The target is a calcineurin-like phosphoesterase domain-containing protein from the DPANN group.

Target sequence: MKIFITSDTHFSHGNIIGYTGRPFKTAEEMDNEIIKRWDKKVGKDDLVIHLGDFGLGSKEEIIGIKNQLNGTIILLKGNHDHKSTREAGFILIKGALEIGKIIFSHSPLLKEDIPKGFINVHGHIHEKESFNGINVSVEKTGYAPISLEELSEIIKEKAK

Starting minibinder: MREISYRLRVRRRGRVFDFRLVFRFPGDPDRPDRLVLDPSRLDDFLADRRLRREALRLLAASPEAGPEGAERALRRYARRFRRRLRR

Predicted starting complex, target first:
Amino acid sequence: MKIFITSDTHFSHGNIIGYTGRPFKTAEEMDNEIIKRWDKKVGKDDLVIHLGDFGLGSKEEIIGIKNQLNGTIILLKGNHDHKSTREAGFILIKGALEIGKIIFSHSPLLKEDIPKGFINVHGHIHEKESFNGINVSVEKTGYAPISLEELSEIIKEKAK
Amino acid sequence: MREISYRLRVRRRGRVFDFRLVFRFPGDPDRPDRLVLDPSRLDDFLADRRLRREALRLLAASPEAGPEGAERALRRYARRFRRRLRR
């Protein structure tokens, strides 16, 4: 059993492709490719912590995408996770989630809100570099979830 | 800042699992509420799929009642949590 982290998939959100420079022509192509890469890494018994902005669409469209994704998804509510997404059957967390020395949040935390010895892992800023934390928006992770082991490597490299 | 802390102990598969659950409510719209899941043995928490899922559901359900209601909700859900994990 493994734990994966991802953020800001923006399923079915065609305009995001232009806004953040995603290498896809259509929302359908984007969705299919993100699902493919997700399911290649994530097994059915794995856990995925999704840091928010899952997707746009009707409740039925969101449930349809969720059903194609392997693993149990914990969703931190992002700015674009509206009623359709909130009602799609996720384990939904409103706020930041702290486990061990990692604080998961949708948006970057301010430096003063990150206790000494803690790491903030977040999304929201898409292709941009994080100043105080580690940005795991799909634009930064090759449009696939990253494992805790991969995250540990990123944390070690940033500490150098 | 309002902080609510609750210690949850449950027996499962011949082991005792000990968790601290902490909810921090800054009262500041620019800062998110903080939900802390602090198991005494992180590896044991990560290895048990049902324990992990039920603990995260407990965290997700408790804050919906707001700071004042979160403690009452937490105690109610903690009883359900223990029953579900004994099976």
């Amino acid at each position: 059993m493994k734990i994966f982290i991802t953020s800001d998939t923006h399923f079915s959100h065609g305009n995001i492709i232009g806004y953040t420079g995603r290498p896809f022509k259509t929302a359908e192509e984007m969705d299919n490719e993100i699902i493919k890469r997700w399911d290649k890494k994530v097994g059915k018994d794995d856990l995925v912590i999704h840091l928010g902005d899952f997707g746009l669409g009707s409740k039925e469209e969101i449930i349809g995408i969720k059903n194609q994704l392997n693993g149990t998804i914990i969703l931190l509510k992002g700015n674009h996770d509206h009623k359709s997404t909130r009602e799609a059957g996720f384990i939904l967390i409103k706020g930041a989630l702290e486990i061990g020395k990692i604080i998961f949040s949708h948006s970057p935390l301010l430096k003063e809100d990150i206790p000494k010895g803690f790491i903030n892992v977040h999304g929201h800023i898409h292709e941009k570099e994080s100043f105080n934390g580690i940005n795991v928006s799909v634009e930064k992770t090759g449009y696939a979830p990253i494992s805790l082991e991969e995250l540990s490597e990123i944390i070690k490299e940033k500490a150098k | 800042m309002r902080e609510i802390s609750y210690r949850l102990r449950v027996r499962r598969r011949g082991r005792v699992f000990d968790f601290r659950l902490v909810f921090r409510f800054p009262g500041d719209p620019d800062r998110p509420d903080r939900l802390v899941l602090d198991p005494s043995r992180l590896d044991d928490f990560l290895a048990d799929r049902r324990l992990r899922r039920e603990a995260l559901r407990l965290l997700a359900a408790s804050p919906e009642a707001g700071p004042e209601g979160a403690e009452r909700a937490l105690r109610r859900y903690a009883r359900r949590f223990r029953r579900r994990l004994r099976r």

All structures and binding effects described here are computed, and none has been measured.

## Positions 35 and 46

The binder takes histidine in place of Leu35 and phenylalanine in place of Leu46, and predicted binding is sharply reduced. In the parent, the best design so far, Leu35 forms backbone hydrogen bonds with target Ala96 and Glu98, pairing strand with strand, while Leu46 rests on target Ile3. The variant cannot be placed reliably on the target. Either ring may fit poorly, but their effects cannot be separated.

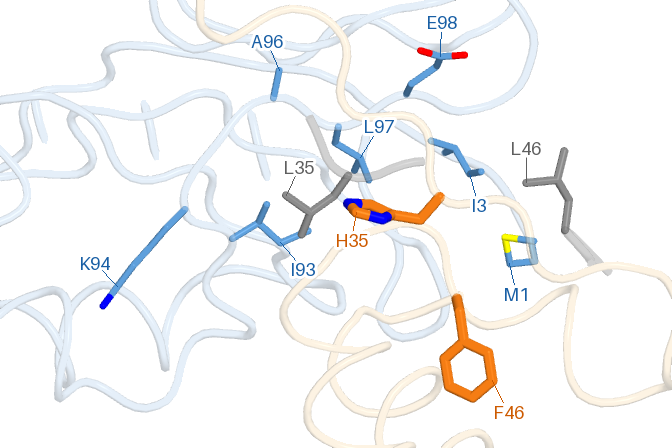
His35 and Phe46 overlaid on the parent's pose near target Ile3, Ala96 and Glu98, with old side chains gray, new ones orange and target residues blue. Only one of the repeated predictions is pictured each time, with dashes for its possible hydrogen bonds; a bond that most other predictions lack is treated as absent in the text.

## Positions 42, 52, 59 and 60

Methionine in place of Leu42, isoleucine in place of Arg52, serine in place of Leu59 and leucine in place of Ala60 make a much poorer predicted binder, with no dependable pose. The parent's Arg52 lies against target Met1 and Leu47, and the other three only graze the target. Serine may remove useful hydrophobic bulk, or leucine may crowd target Ile91 through Ile93.

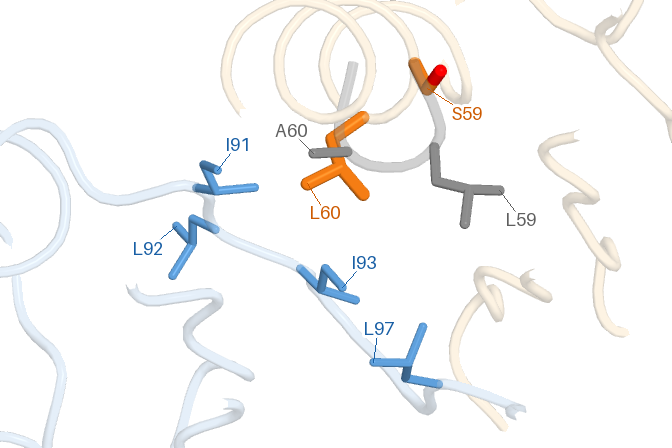
The swaps to Leu60 and Ser59, with target Ile91, Leu92, Ile93 and Leu97.

## Position 37

Threonine in place of binder Leu37 is predicted to be very harmful, leaving the pose uncertain. Leu37 bonds to target Glu98 through its backbone, which threonine could also do. The side chain therefore seems to matter, perhaps because a small polar group covers nearby target Ile99 poorly.

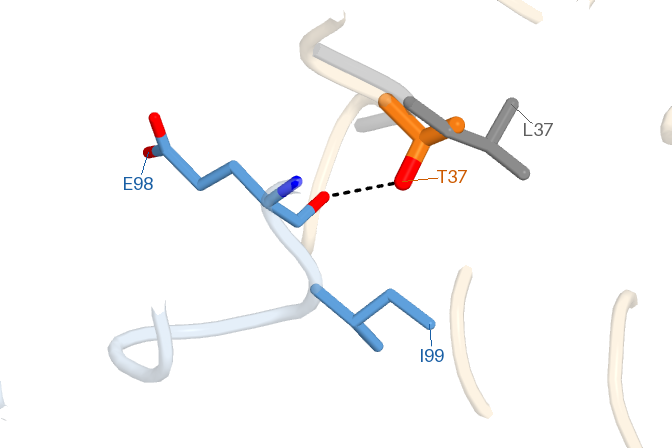
The swap from Leu37 to threonine beside target Glu98 and Ile99.

## Positions 40 and 56

With aspartate in place of Ser40 and phenylalanine in place of Leu56, predicted binding is greatly improved. Binder position 40 has no lasting contact before or after. Leu56 touches target Leu47 and Ile74, and Phe56 keeps both while reaching Leu97 and Ile99. Binder Pro32 also settles against target Ala96, and binder Leu42 against Ile99.

A broad ring filling this hydrophobic patch is the likelier explanation, though neither swap is tested alone. This variant becomes the parent.

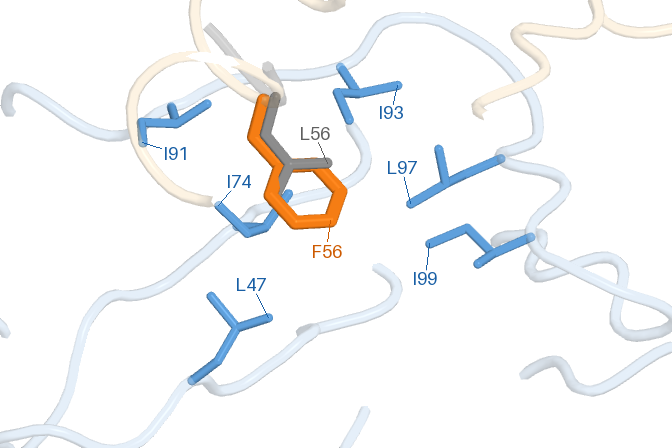
The swap from Leu56 to phenylalanine among target Leu47, Ile74, Leu97 and Ile99.

## Position 63

Serine in place of binder Pro63 is predicted to be helpful. Proline makes no stable contact, whereas serine sits against target Lys94 and hydrogen bonds to its backbone. Binder Leu35 and Leu59 gain contact with target Ile93, although binder Arg24 loses its salt bridge to target Glu98. Unlike proline, serine can donate hydrogen bonds, which plausibly helps anchor this part of the helix. Ser63 is carried forward.

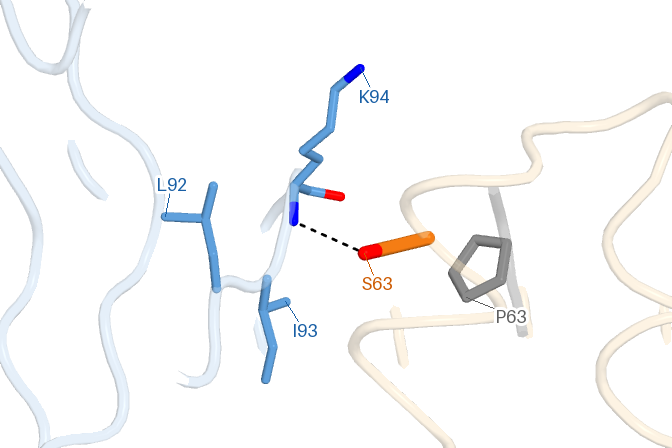
The swap from Pro63 to serine next to target Leu92, Ile93 and Lys94.

## Positions 37 and 53

Methionine in place of Leu37, together with proline in place of Arg53, gives a poorer predicted binder. Met37 keeps the backbone bond to target Glu98 but loses the contact Leu37 now has with target Ile99. Pro53 gives up arginine's hydrogen bond to target Thr72 and only brushes target Ile91. Proline also tends to distort a helix, so either swap could be responsible.

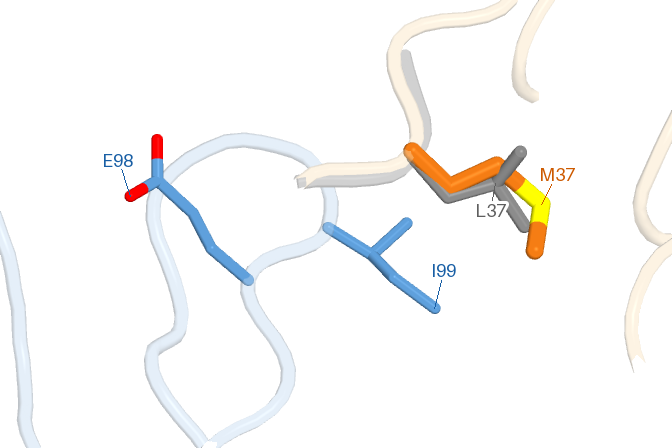
The swap from Leu37 to methionine beside target Glu98 and Ile99.

## Positions 35, 52, 53 and 69

This variant has isoleucine in place of Leu35, serine in place of Arg52, isoleucine in place of Arg53 and arginine in place of Gly69. Predicted binding is improved. Ile35 preserves the strand pairing but loses leucine's contact with target Ile93 and Gly95. Ser52 largely lets go of the target, Ile53 lies against target Leu47 and Thr72, and Arg69 makes no lasting contact.

Binder Arg49 exchanges its salt bridge with target Asp45 for hydrogen bonds to the Asp45 backbone and Thr72, the partners that Arg52 and Arg53 release. One well-placed arginine beside a hydrophobic neighbor may suit this surface better than a cluster of arginines. No swap earns the credit alone, and all four enter the parent.

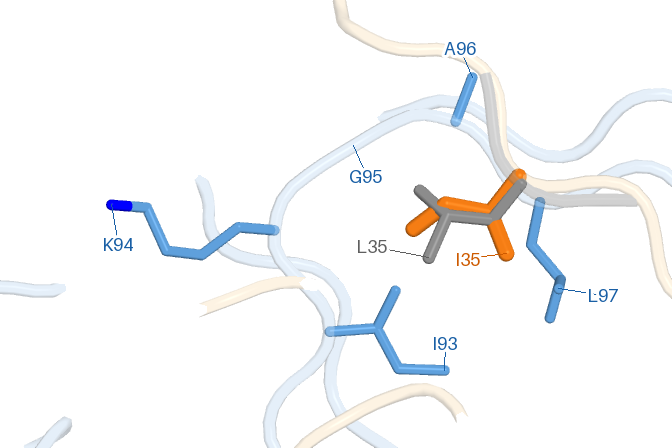
The swap from Leu35 to isoleucine alongside target Ile93 through Leu97.

## Positions 35, 40, 52 and 56

Four starting residues return: leucine in place of Ile35, serine in place of Asp40, arginine in place of Ser52 and leucine in place of Phe56. Together they are predicted to be harmful. Leu35 regains target Ile93, Arg52 reaches target Ile3, and Ser40 stays clear. However, Leu56 falls short of target Ile99, binder Leu46 loses Ile3, and binder Arg49 loses target Thr72. This fits a role for the ring at 56 without proving it.

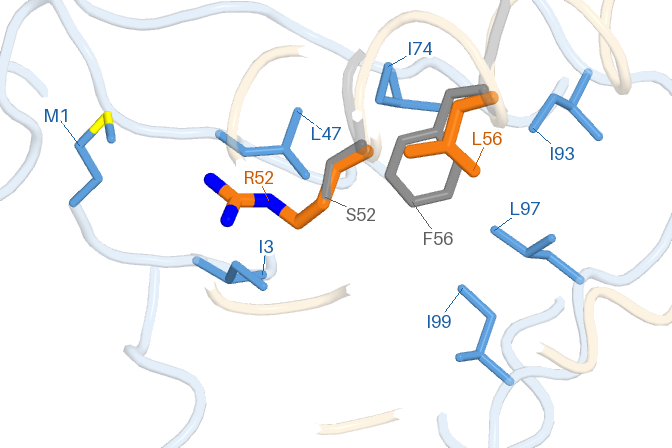
The swaps to Leu56 and Arg52, with target Ile3, Leu47, Ile74, Leu97 and Ile99.

## Position 24

Leucine in place of binder Arg24 leaves predicted binding essentially unchanged. The arginine now only skims target Glu98, and leucine makes no steady contact, so there is apparently little to lose. The parent keeps Arg24.

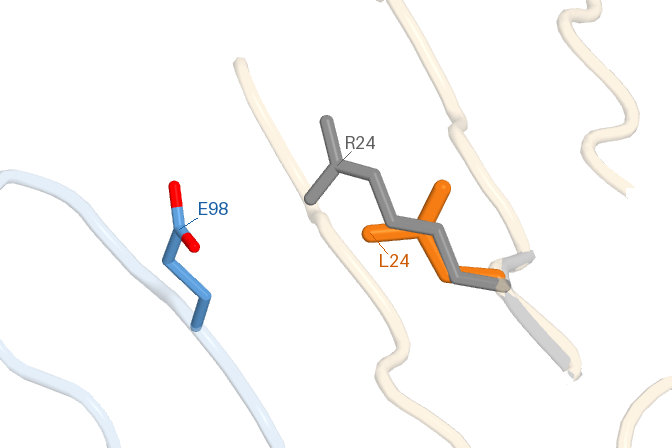
The swap from Arg24 to leucine near target Glu98.

## Positions 46 and 49

Methionine in place of both Leu46 and Arg49 yields a far poorer predicted binder, which adopts a different pose. Met46 leaves target Ile3 for Met1, Leu47 and Ile74. Met49 lacks arginine's hydrogen bonds to target Asp45 and Thr72 and hardly reaches target Ile91. The added hydrophobic contacts do not seem to make up for the lost polar anchor.

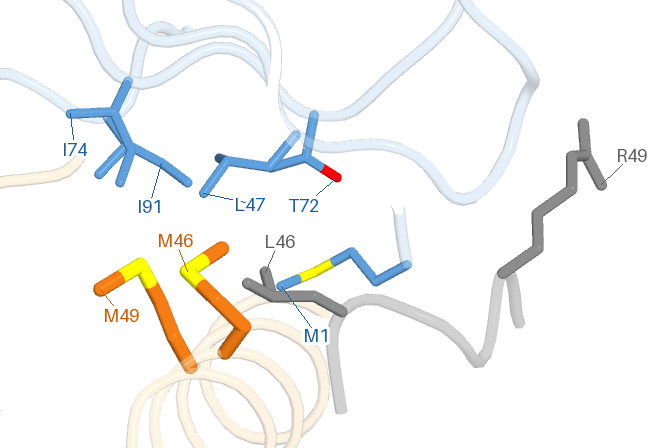
Met46 and Met49 near target Met1, Leu47, Ile74 and Ile91, with the old binder overlaid on the new pose.

## Position 49

With alanine in place of binder Arg49, predicted binding is greatly reduced and no reliable pose emerges. Arginine rests on target Met1 and Asp45 and hydrogen bonds to the Asp45 backbone and Thr72. A methyl group offers neither that reach nor those donors, and this lone swap shows how much the modelled interface depends on the side chain.

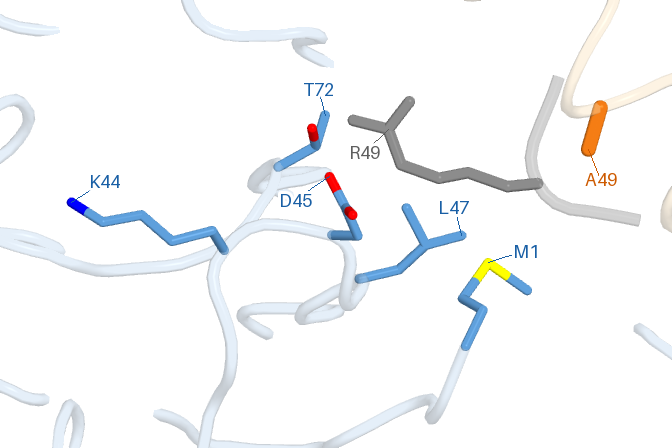
Ala49 overlaid on the parent's pose near target Met1, Asp45 and Thr72.

## Position 42

Lysine in place of binder Leu42 is predicted to be harmless, with no clear gain. Both residues only skirt target Ile99 and Gly100, so the charge can probably stay in solvent. Leu42 remains in the parent.

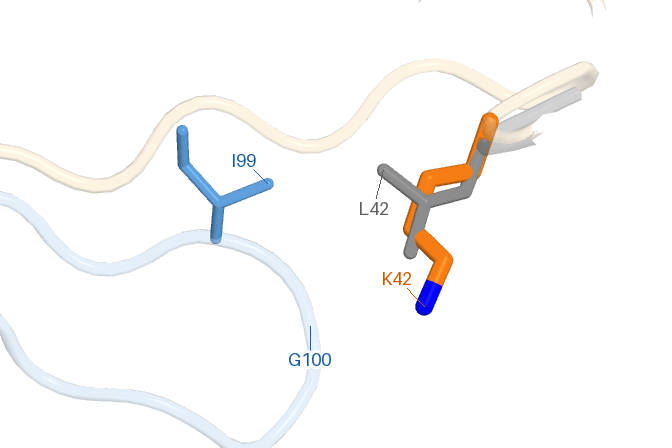
The swap from Leu42 to lysine near target Ile99 and Gly100.

## Position 49 again

Isoleucine in place of binder Arg49 is predicted to be very harmful, and the pose is uncertain. Isoleucine has more bulk than alanine, but its side chain cannot hydrogen bond to target Asp45 or Thr72. Together with the alanine and methionine variants, this suggests that the site needs long polar reach.

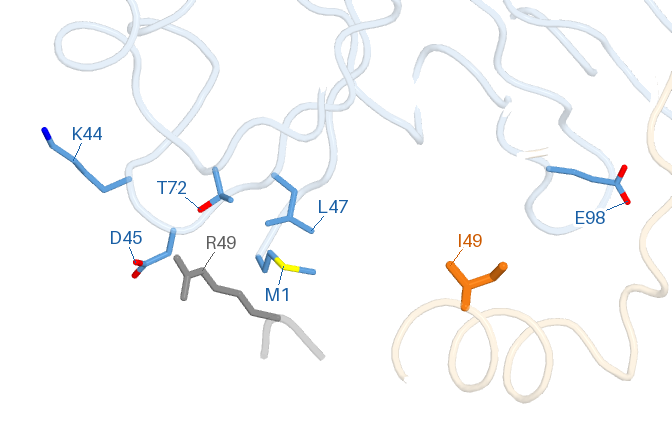
Ile49 overlaid on the parent's pose near target Met1, Asp45 and Thr72.

## Positions 34, 36, 37 and 53

Proline in place of Arg34, aspartate in place of Val36, methionine in place of Leu37 and glutamate in place of Ile53 sharply reduce predicted binding. No trustworthy pose remains. The parent's Arg34 forms a salt bridge with target Glu98, which Val36 also touches. Proline removes that positive charge and suits a strand poorly, while aspartate may repel Glu98. Hydrophobic contacts with target Ile99 and Leu47 are also at risk, so the cause may be shared.

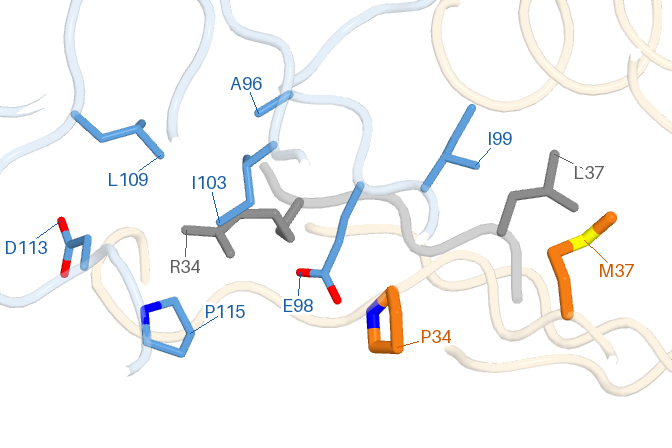
Pro34 and Met37 overlaid on the parent's pose near target Glu98, Ile99, Ile103 and Asp113.

## Positions 33, 34, 36 and 57

Histidine in place of Asp33, aspartate in place of Arg34, asparagine in place of Val36 and tyrosine in place of Arg57 make a much poorer predicted binder that cannot be placed with confidence. In the parent, Asp33 pairs with the backbone of target Ala96, Arg34 and Val36 engage target Glu98, and Arg57 leans on target Ile91. Reversing the charge at 34, close to acidic Glu98 and Asp113, is a plausible cause, though not isolated.

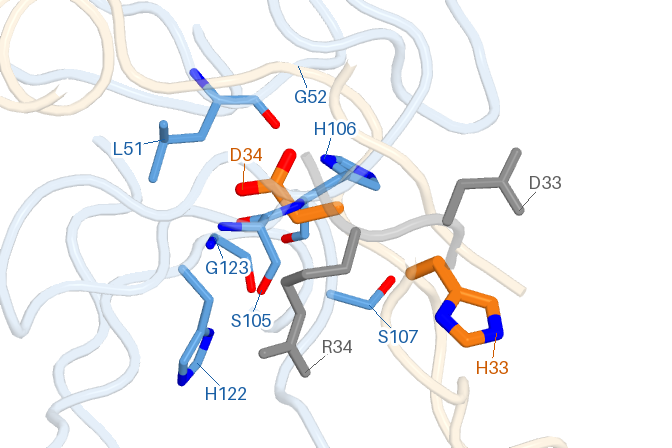
Asp34 and His33 in an overlay on the parent's pose, with target Ser105, His106, Ser107 and His122.

## Positions 37, 53, 56 and 57

Valine in place of Leu37, arginine in place of Ile53, glutamate in place of Phe56 and lysine in place of Arg57 are predicted to be very harmful, with no settled pose. The original side chains cover target Leu47, Ile74, Ile91, Leu97 and Ile99. Burying glutamate's charge there is probably costly, and the shorter valine may miss Ile99.

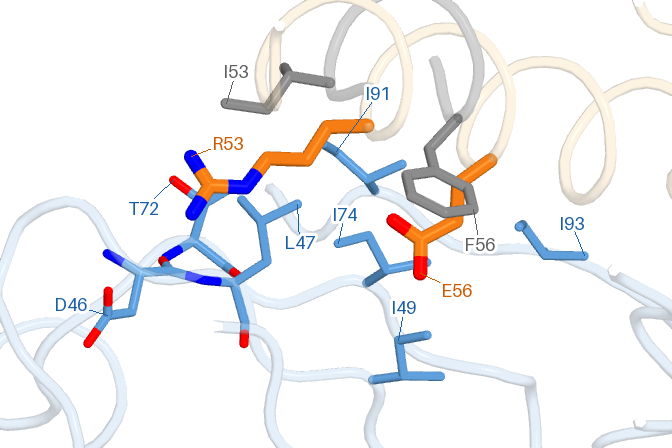
Glu56 and Arg53 overlaid on the parent's pose near target Leu47, Thr72, Ile74 and Ile91.

## What the predictions favor

The best design carries Ile35, Asp40, Ser52, Ile53, Phe56, Ser63 and Arg69. It is a far better predicted binder than the start, with a confidently modelled interface.

Final sequence: MREISYRLRVRRRGRVFDFRLVFRFPGDPDRPDRIVLDPDRLDDFLADRRLSIEAFRLLAASSEAGPERAERALRRYARRFRRRLRR

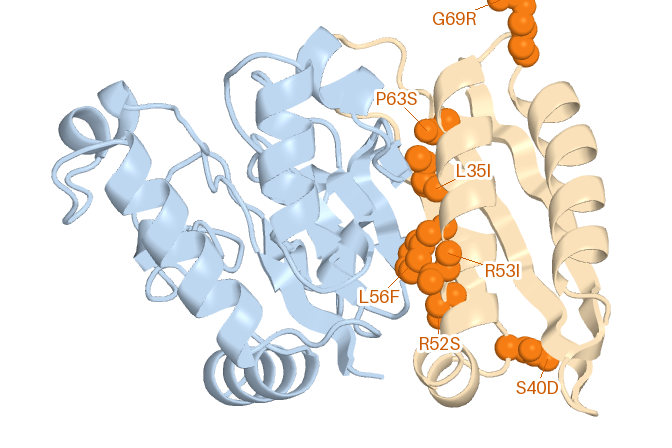
The final complex, with the target pale blue, the binder pale orange and side chains that differ from the start as orange spheres.

The predictions favor a binder whose residues 33, 35 and 37 pair with the backbone of target Ala96 and Glu98, with leucine at 37 covering Ile99. Alongside, binder Arg31 and Arg34 meet acidic target Glu112, Asp113 and Glu98, though neither arginine is tested alone.

The target's hydrophobic face appears to suit binder Leu46, Ile53 and an aromatic ring at 56, which spans target Ile74, Leu97 and Ile99. Single swaps support two polar anchors on the binder: Arg49 for target Asp45 and Thr72, and Ser63 for the backbone of target Lys94.

Binder positions 24 and 42 tolerate the swaps tried. The predictions argue against a nonpolar residue at 49 or threonine at 37 and, less directly, against proline in the contacting strand or helix and acidic side chains facing target Glu98 or the hydrophobic patch.